The target was a DUF3006 domain-containing protein from Alkalicoccobacillus.

Target sequence: MKKAVLDRFEDHDLAVLLIGENEKEYNVSRSILPKEVKEGSHLFVKLENDIVHSVTLDEEATKATENRIHNKMDKLREMKKMKRRSK

Starting nanobody, numbered sequentially along the chain: QVQLVESGGGLVQPRGSLRLSCAASGFTFSLASMSWYRQAPGKEREMVSTIERNEDETNYSDSVKGRFTISRDNAKNTVYLHMNSLKPEDTAVYYCNAINAPPAPWGQGTQVTVSS

Backbone model:
């Protein structure tokens, strides 16, 4: 199993996955993907001889990334409030 | 390293037939899904047909259903598109590509021209 990220959807029911540590781009059919995926979803991919065999959603990693983005935005808002205060 | 070479296009009369071929190399062909696309002048490339690693699982766009048949020969690493009842709107450059496989540059394609 390798980790991947759904980079983008393409026309004609295709999606581009970034697979593995080298983030190799693969064109995959949307029909092989879990129905709940969106751009930025983290995935587990099973490869057979460099061919994508199956794809599942990594819900924990997807939620963790969403939480990190949310927390980073909250920190930025708090930092902006602190910087705007007069001396 | 992945290569795809299309051939078999030409000029044909309406309601005529053609068979396109796509020779593939650089990946495990028998495990990949294969597809045909086409691009008419001034239009975006569109998918025409797909065939899964299981030869019995095929899909077609509505515009070609009942007229086109996709097939594959894993011994020859080749996918075919049998086109029947051709119409002027089928005029396009036809390309093949692999799905679920490492990306390949698009080939040169093969021109199909259906005269009016």
């Amino acid at each position: 199993m390798k980790k991947a990220v759904l980079d983008r959807f393409e026309d004609h029911d295709l999606a581009v996955l970034l697979i593995g540590e080298n983030e190799k781009e693969y064109n995959v059919s949307r029909s092989i993907l879990p129905k709940e995926v969106k751009e930025g979803s983290h995935l587990f991919v099973k490869l057979e001889n460099d061919i994508v065999h199956s794809v599942t959603l990594d819900e924990e990693a997807t939620k963790a990334t969403e939480n990190r983005i949310h927390n980073k935005m909250d920190k930025l808002r708090e930092m902006k409030k602190m910087k705007r205060r007069s001396k | 390293q992945v290569q795809l070479v299309e051939s078999g296009g030409g000029l044909v009369q309406p309601r005529g037939s053609l068979r396109l071929s796509c020779a593939a190399s650089g990946f495990t062909f028998s495990l990949a899904s294969m597809s045909w696309y086409r691009q008419a002048p001034g239009k975006e490339r569109e998918m025409v047909s797909t065939i899964e690693r299981n030869e019995d699982e095929t899909n077609y766009s509505d515009s070609v259903k009942g007229r086109f048949t996709i097939s594959r020969d894993n011994a020859k690493n080749t996918v075919y598109l049998h086109m029947n009842s051709l119409k002027p709107e089928d005029t396009a450059v036809y390309y093949c590509n692999a799905i679920n496989a490492p990306p390949a540059p698009w080939g040169q394609g093969t021109q199909v021209t259906v005269s009016s």

All structures and effects on binding described here were computed, and none was measured.

With alanine 101 to leucine in CDR3, the binder may well have bound the target more avidly. Ala101 had only grazed the target's Tyr26, Asn27, Asp50 and Ile51, whereas Leu101 settled against Ile51. The longer aliphatic side chain probably buried nonpolar surface that a methyl group could hardly reach. This variant became the current lead.

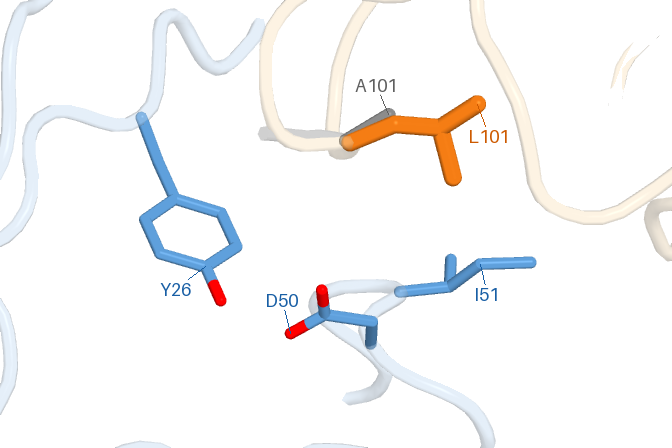
Alanine 101 to leucine near the target's Tyr26, Asp50 and Ile51, with the old side chain gray, the new one orange and target residues blue. These views use one predicted model apiece and draw its polar contacts as dashes; the text follows the consensus of the predictions, so the two can differ.

For the variant combining asparagine 59 to leucine in CDR2 with proline 102 to serine in CDR3, affinity was estimated to be far below that of the current lead. Asn59 had brushed the target's Asp13, and Pro102 had rested against its Lys24, Tyr26 and Asp50. The variant could not be placed reliably on the target. Serine lacks proline's rigidity and nonpolar ring, which may have mattered, but either substitution could have been responsible.

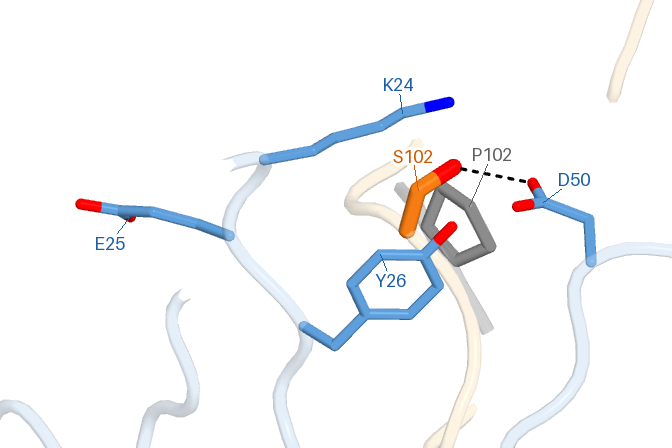
Proline 102 to serine, with the target's Lys24, Glu25, Tyr26 and Asp50.

For leucine 31 to phenylalanine in CDR1 with proline 103 to methionine in CDR3, predicted binding was much lower. Leu31 had lain against the target's Ile51, while Pro103 had just reached its Glu25. No dependable binding mode emerged. An aromatic ring may have fitted poorly beside Ile51, or methionine may have loosened CDR3; the pairing left this unresolved.

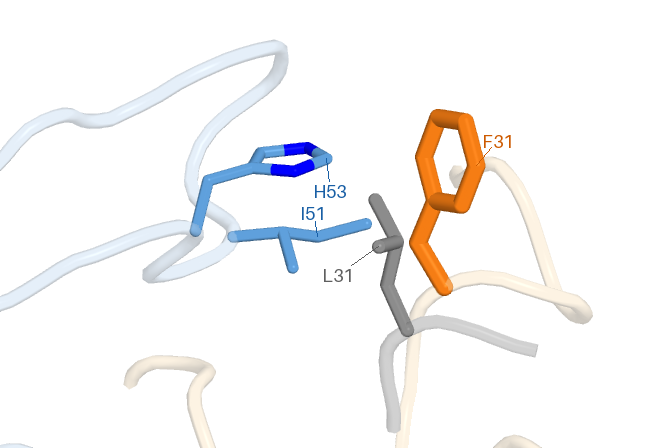
Leucine 31 to phenylalanine, with the target's Ile51 and His53.

With asparagine 100 to arginine, the binder was predicted to hold the target far less avidly. Asn100 in CDR3 had formed backbone-to-backbone hydrogen bonds with the target's Asn27 and Val52, and had also hydrogen-bonded to the backbone of Ser29. The variant's placement was uncertain. Arginine can make the same main-chain bonds, so the difficulty presumably lay in accommodating its long, charged side chain in this particular version of the binder.

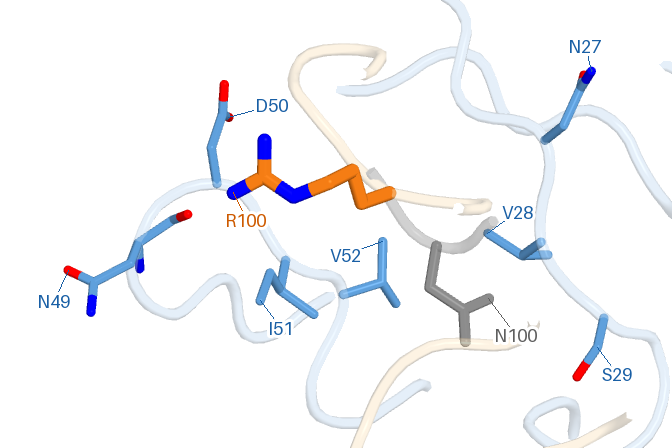
Asparagine 100 to arginine, laid onto the earlier design's pose, with the target's Asn27, Val28, Ser29, Ile51 and Val52.

The affinity of the variant carrying isoleucine 99 to alanine and asparagine 100 to lysine was estimated to fall far short of the current lead's. Ile99 in CDR3 had leaned on the target's Leu14 and Val28, next to the hydrogen bonds of Asn100. No trustworthy complex was obtained. Alanine removed most of a hydrophobic side chain while lysine replaced a compact amide, and either could have unsettled this stretch.

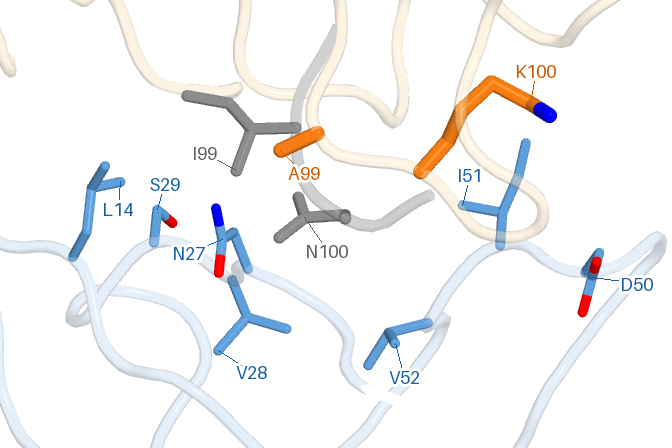
Asparagine 100 to lysine and isoleucine 99 to alanine, laid onto the earlier design's pose, with the target's Leu14, Asn27, Val28, Ser29 and Val52.

For glutamate 57 to arginine in CDR2 with asparagine 100 to aspartate, computed binding was lower. Glu57 had been in marginal contact with the target's Ser31, and the variant's position on the target was unclear. Aspartate resembles asparagine in shape, but its side chain cannot donate a hydrogen bond, which might have cost the link to the target's Ser29 backbone. The charge reversal at binder position 57 could also have contributed.

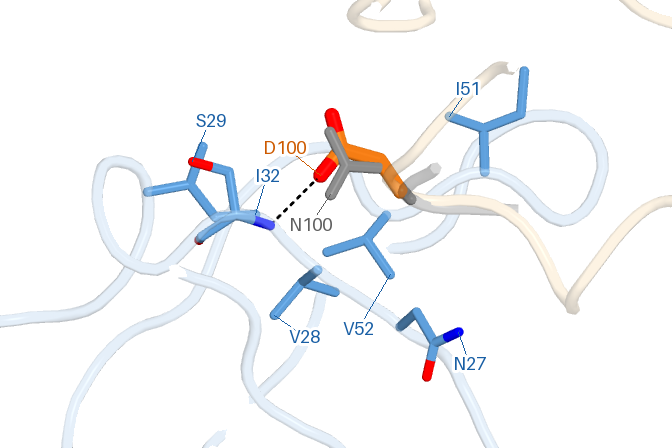
Asparagine 100 to aspartate, with the target's Asn27, Val28, Ser29, Ile32 and Val52.

With arginine 53 to glycine in CDR2 and proline 102 to isoleucine, the binder was expected to bind much less avidly. Arg53 had hydrogen-bonded to the backbone of the target's Val52, and Pro102 had sat against its Lys24, Tyr26 and Asp50. The modelling gave no convincing arrangement. Glycine left no side chain to reach the target, and isoleucine kept nonpolar character without proline's backbone constraint, so both were plausible causes.

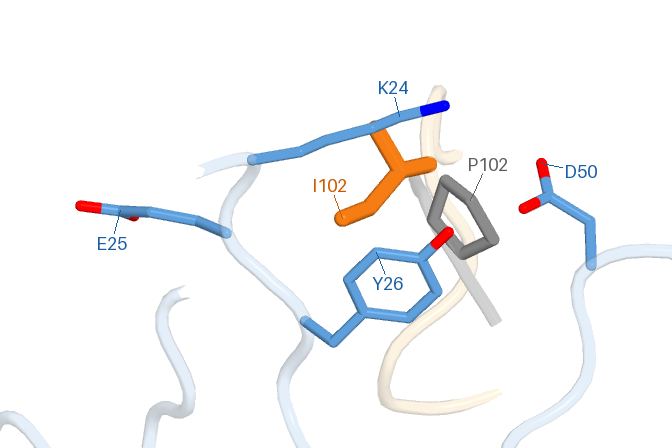
Proline 102 to isoleucine, laid onto the earlier design's pose, with the target's Lys24, Glu25, Tyr26 and Asp50.

For the variant with phenylalanine 27 to methionine in CDR1 and isoleucine 99 to phenylalanine, estimated affinity was far lower than the current lead's. The binder's Phe27 had only skimmed the target's Ile51, while Ile99 had nestled against its Leu14 and Val28. The new contacts could not be established. A rigid ring may have been too bulky at position 99, although losing Phe27 could equally have disturbed the shape of CDR1.

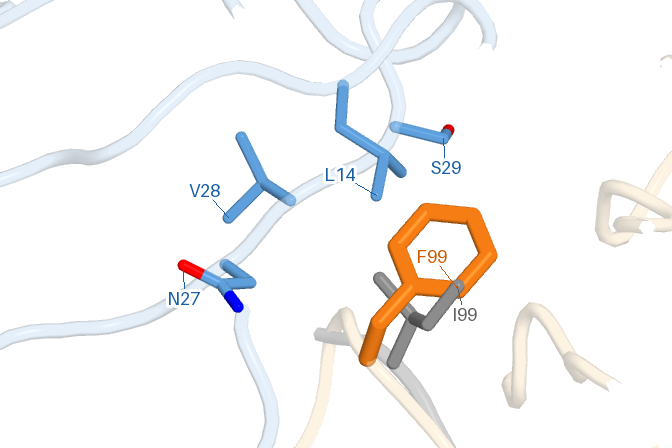
Isoleucine 99 to phenylalanine, laid onto the earlier design's pose, with the target's Leu14, Asn27, Val28 and Ser29.

For asparagine 59 to phenylalanine alone, predicted binding dropped sharply. Asn59 had made only glancing contact with the target's Asp13, yet the variant had no well-defined binding mode. So light a contact did not explain the size of the loss. A hydrophobic side chain may have been unwelcome beside this acidic loop, a reading also compatible with the earlier leucine variant.

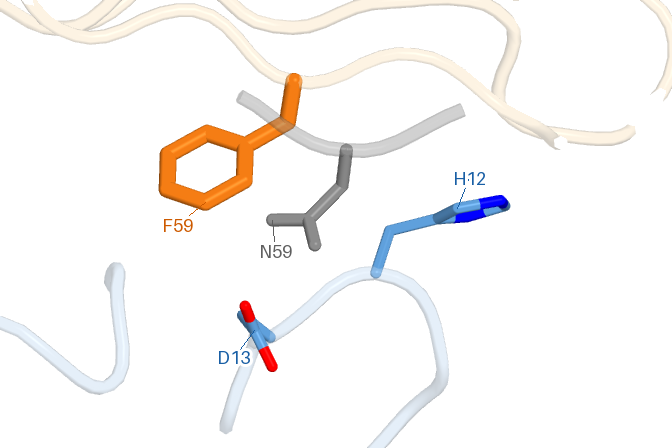
Asparagine 59 to phenylalanine, with the target's His12 and Asp13.

With glutamate 57 to serine and leucine 101 to proline, the binder may well have bound far less avidly. Glu57 had lain at the fringe of the target's Ser31, and Leu101 against its Ile51. The variant could not be docked with any certainty. Proline both shortens the side chain and removes the backbone NH, a likely handicap in a segment held by main-chain hydrogen bonds, though its effect was not separated from serine's.

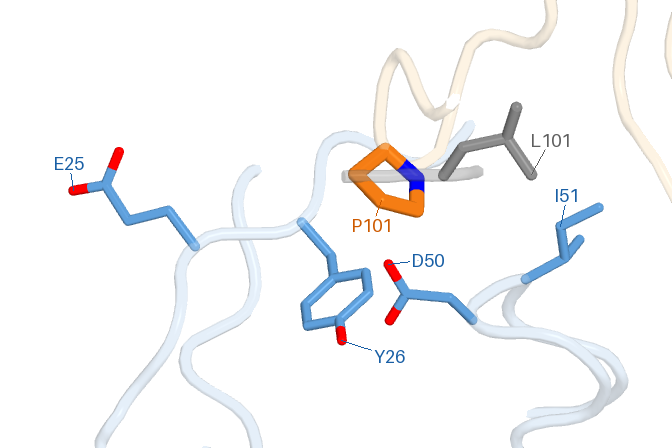
Leucine 101 to proline, with the target's Glu25, Tyr26, Asp50 and Ile51.

The glutamate 52 to histidine variant's affinity was estimated to be lower than that of the current lead. Glu52 in CDR2 had hydrogen-bonded to the target's Ser29, and with histidine the complex was poorly determined. A carboxylate on a flexible arm is a good partner for a serine hydroxyl, and the largely neutral imidazole probably could not reproduce that interaction.

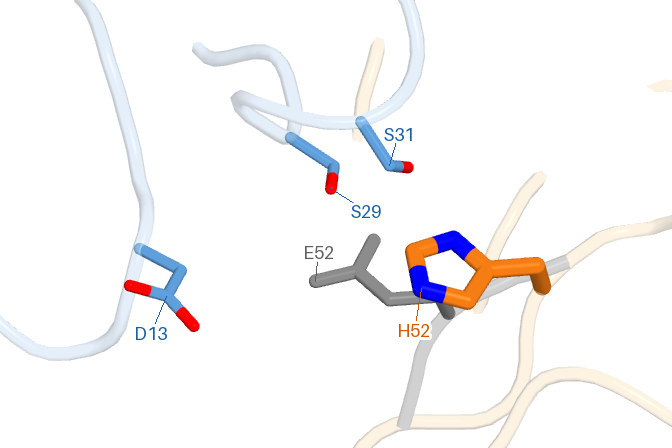
Glutamate 52 to histidine, with the target's Asp13, Ser29 and Ser31.

For threonine 28 to isoleucine in CDR1 with proline 102 to tyrosine, modelled binding was much lower. The binder's Thr28 had scarcely met the target's Ile51, whereas Pro102 had fitted against its Lys24, Tyr26 and Asp50. No reliable placement was found. Serine, isoleucine and tyrosine at position 102 had now all accompanied large predicted losses, suggesting a preference for proline, although each had come with another substitution.

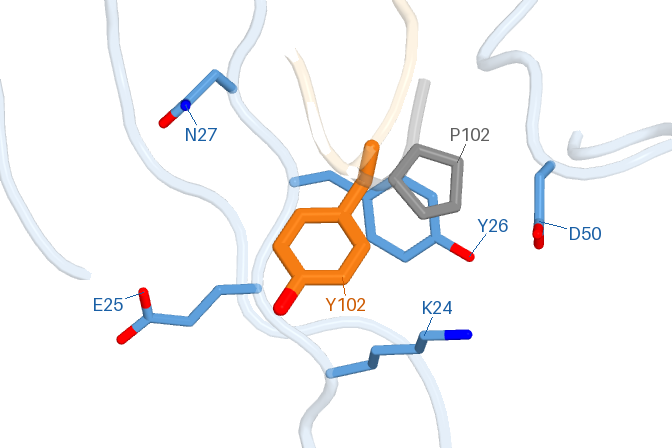
Proline 102 to tyrosine, with the target's Lys24, Glu25, Tyr26, Asn27 and Asp50.

With serine 33 to aspartate in CDR1 and glutamate 55 to glycine in CDR2, the binder was predicted to bind far less avidly. Neither original residue had kept a consistent contact with the target, and the variant's orientation was uncertain, so contacts offered no explanation. An indirect effect on loop shape or local charge was possible.

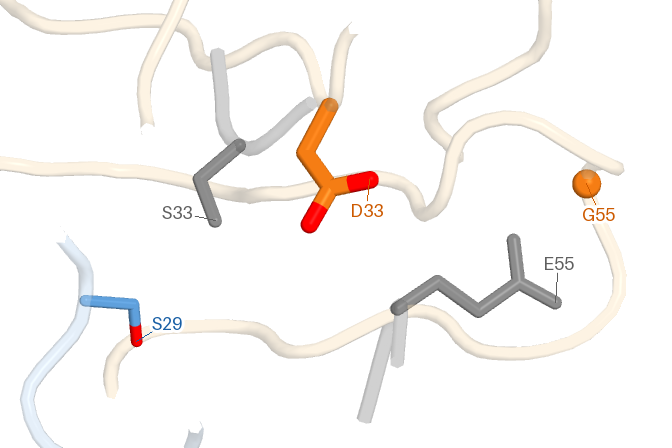
Serine 33 to aspartate and glutamate 55 to glycine, with the target's Ser29.

The leucine 101 to phenylalanine variant's affinity was estimated to be far below the current lead's. Leu101 had pressed against the target's Ile51, but phenylalanine yielded no credible complex. Since leucine had outperformed alanine here, the site seemed to favor a medium-sized aliphatic group, with a flat aromatic ring perhaps the wrong size or shape.

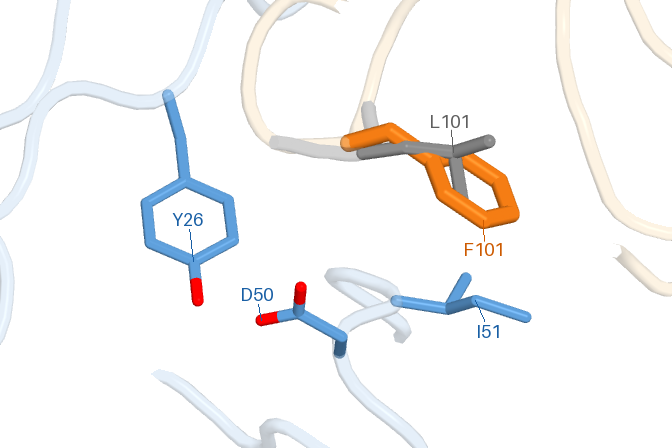
Leucine 101 to phenylalanine, with the target's Tyr26, Asp50 and Ile51.

For isoleucine 99 to leucine with proline 103 to lysine, predicted binding was higher. Where Pro103 had merely grazed the target's Glu25, Lys103 formed a salt bridge with Glu10, lay along Val16, Glu25 and Asn27, and made a backbone-to-backbone hydrogen bond with Glu25. Unlike proline, lysine offers both a backbone NH and a positive charge. These gains apparently outweighed its closeness to the target's like-charged Arg8 and the loss of the bond from the binder's Arg53 to the target's Val52 backbone.

Leu99 touched the target's Leu14, Asn27 and Ser29 only lightly, where Ile99 had rested firmly on Leu14 and Val28. The contacts thus pointed toward lysine, but neither substitution was tested alone. Both were carried forward in the new lead.

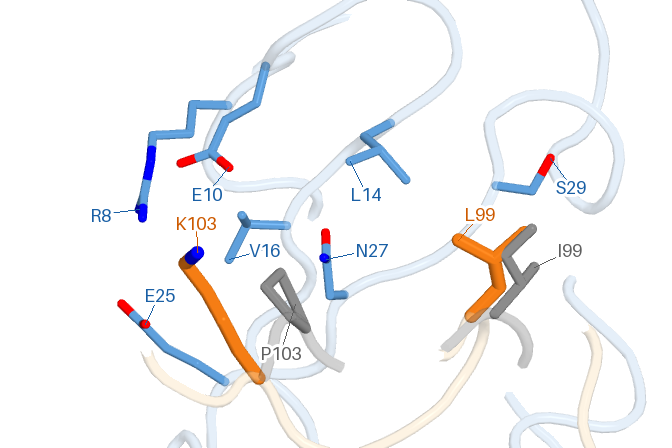
Proline 103 to lysine and isoleucine 99 to leucine, with the old binder laid onto the new pose and the target's Arg8, Glu10, Leu14, Val16, Glu25 and Asn27.

With serine 33 to aspartate and asparagine 100 to arginine, the binder may well have bound the target far more avidly. Arg100 kept the main-chain bonds to the target's Asn27 and Val52. It gave up Asn100's contact with Val28 and bond to the Ser29 backbone, but lay against Ile32 and Val52 and hydrogen-bonded to the backbones of Val52 and His53. Arginine suits such a site because its aliphatic stem can cover nonpolar groups while its tip donates to carbonyls. Asp33 just brushed the target's Ile32, where Ser33 had made no lasting contact. Elsewhere, the binder's Tyr37 met the target's Asp11, Arg53 bonded to His53, and Leu99 closed onto Asn27.

Both substitutions had appeared in earlier variants with large predicted losses, so context evidently mattered. Asp33 may have balanced the arginine's charge, or Leu99 and Lys103 may have repositioned CDR3 to admit it. This variant became the current lead.

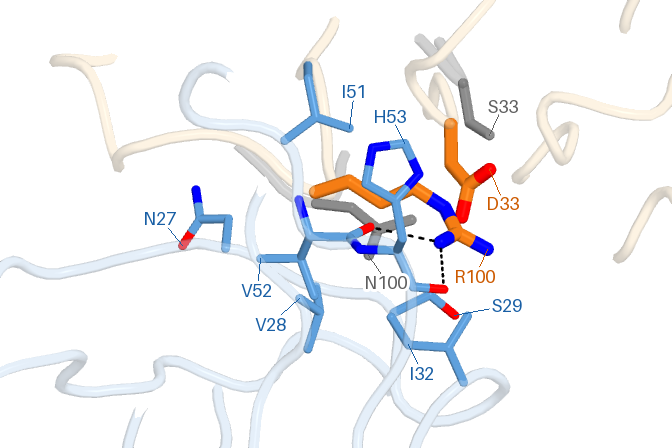
Asparagine 100 to arginine and serine 33 to aspartate, with the target's Asn27, Ser29, Ile32, Val52 and His53.

For the variant with arginine 53 to asparagine and leucine 99 to isoleucine, affinity was estimated to be far lower than the current lead's. The shorter Asn53 lost the hydrogen bond to the target's His53 and found no stable partner. Ile99 only skimmed the target's Leu14, Asn27, Val28 and Ser29, whereas Leu99 had sat snugly on the last three. The binder shifted, parting Tyr37 from the target's Asp11 and Arg100 from its Ile32 and Val52 side-chain contacts. Either the shortened reach or isoleucine's branching near the backbone might have caused this, and the lead was retained.

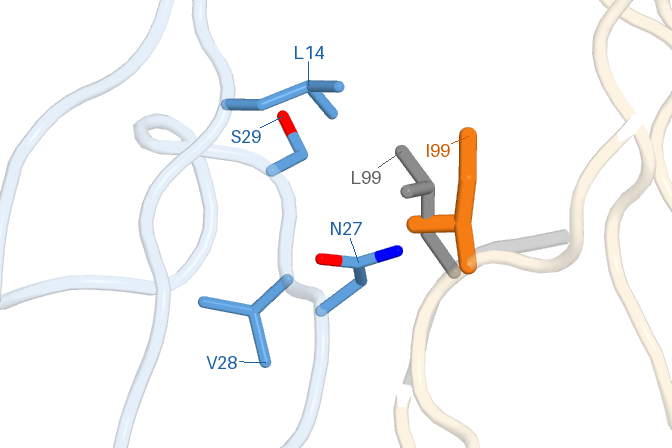
Leucine 99 to isoleucine, with the target's Leu14, Asn27, Val28 and Ser29.

The best design overall carried serine 33 to aspartate, isoleucine 99 to leucine, asparagine 100 to arginine, alanine 101 to leucine and proline 103 to lysine. It was predicted to bind far better than the starting nanobody, with a confidently modelled interface.

Final sequence: QVQLVESGGGLVQPRGSLRLSCAASGFTFSLADMSWYRQAPGKEREMVSTIERNEDETNYSDSVKGRFTISRDNAKNTVYLHMNSLKPEDTAVYYCNALRLPKAPWGQGTQVTVSS

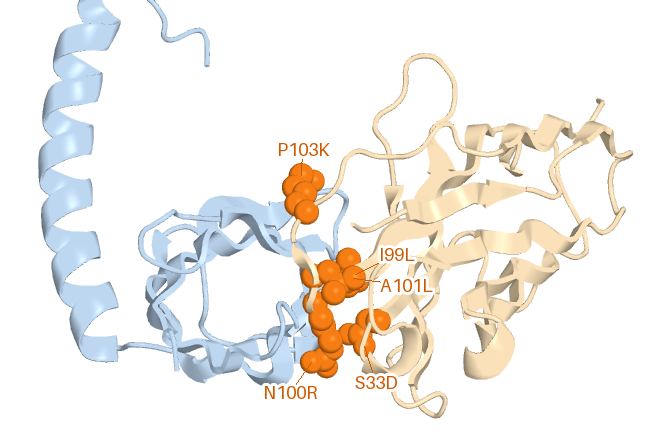
The whole final complex, with the target pale blue, the binder pale orange and side chains that differ from the start as orange spheres.

The predictions favored a binder whose CDR3 residues 99 to 103 carried the interface, pairing backbone to backbone with the target's Glu25, Asn27 and Val52. The preferred side chains were leucine at 99 against the target's Asn27, Val28 and Ser29; arginine at 100 reaching Ile32, Val52 and His53; leucine at 101 on Ile51; proline at 102 against Lys24, Tyr26 and Asp50; and lysine at 103 for Glu10. Arginine at 100 was favored only in the company of the binder's Asp33, Leu99 and Lys103. Support came from Leu31 on the target's Ile51, the polar Glu52 and Arg53 bonding to its Ser31 and His53, and framework Tyr37, Arg45 and Met47 against its Asp11 and Asp13.

The clearest things to avoid, on these predictions, were phenylalanine at binder position 59 or 101 and histidine at 52. Paired substitutions cautioned less directly against replacing Pro102, shortening Arg53, introducing proline at 101, or placing aromatic rings at 31 or 99.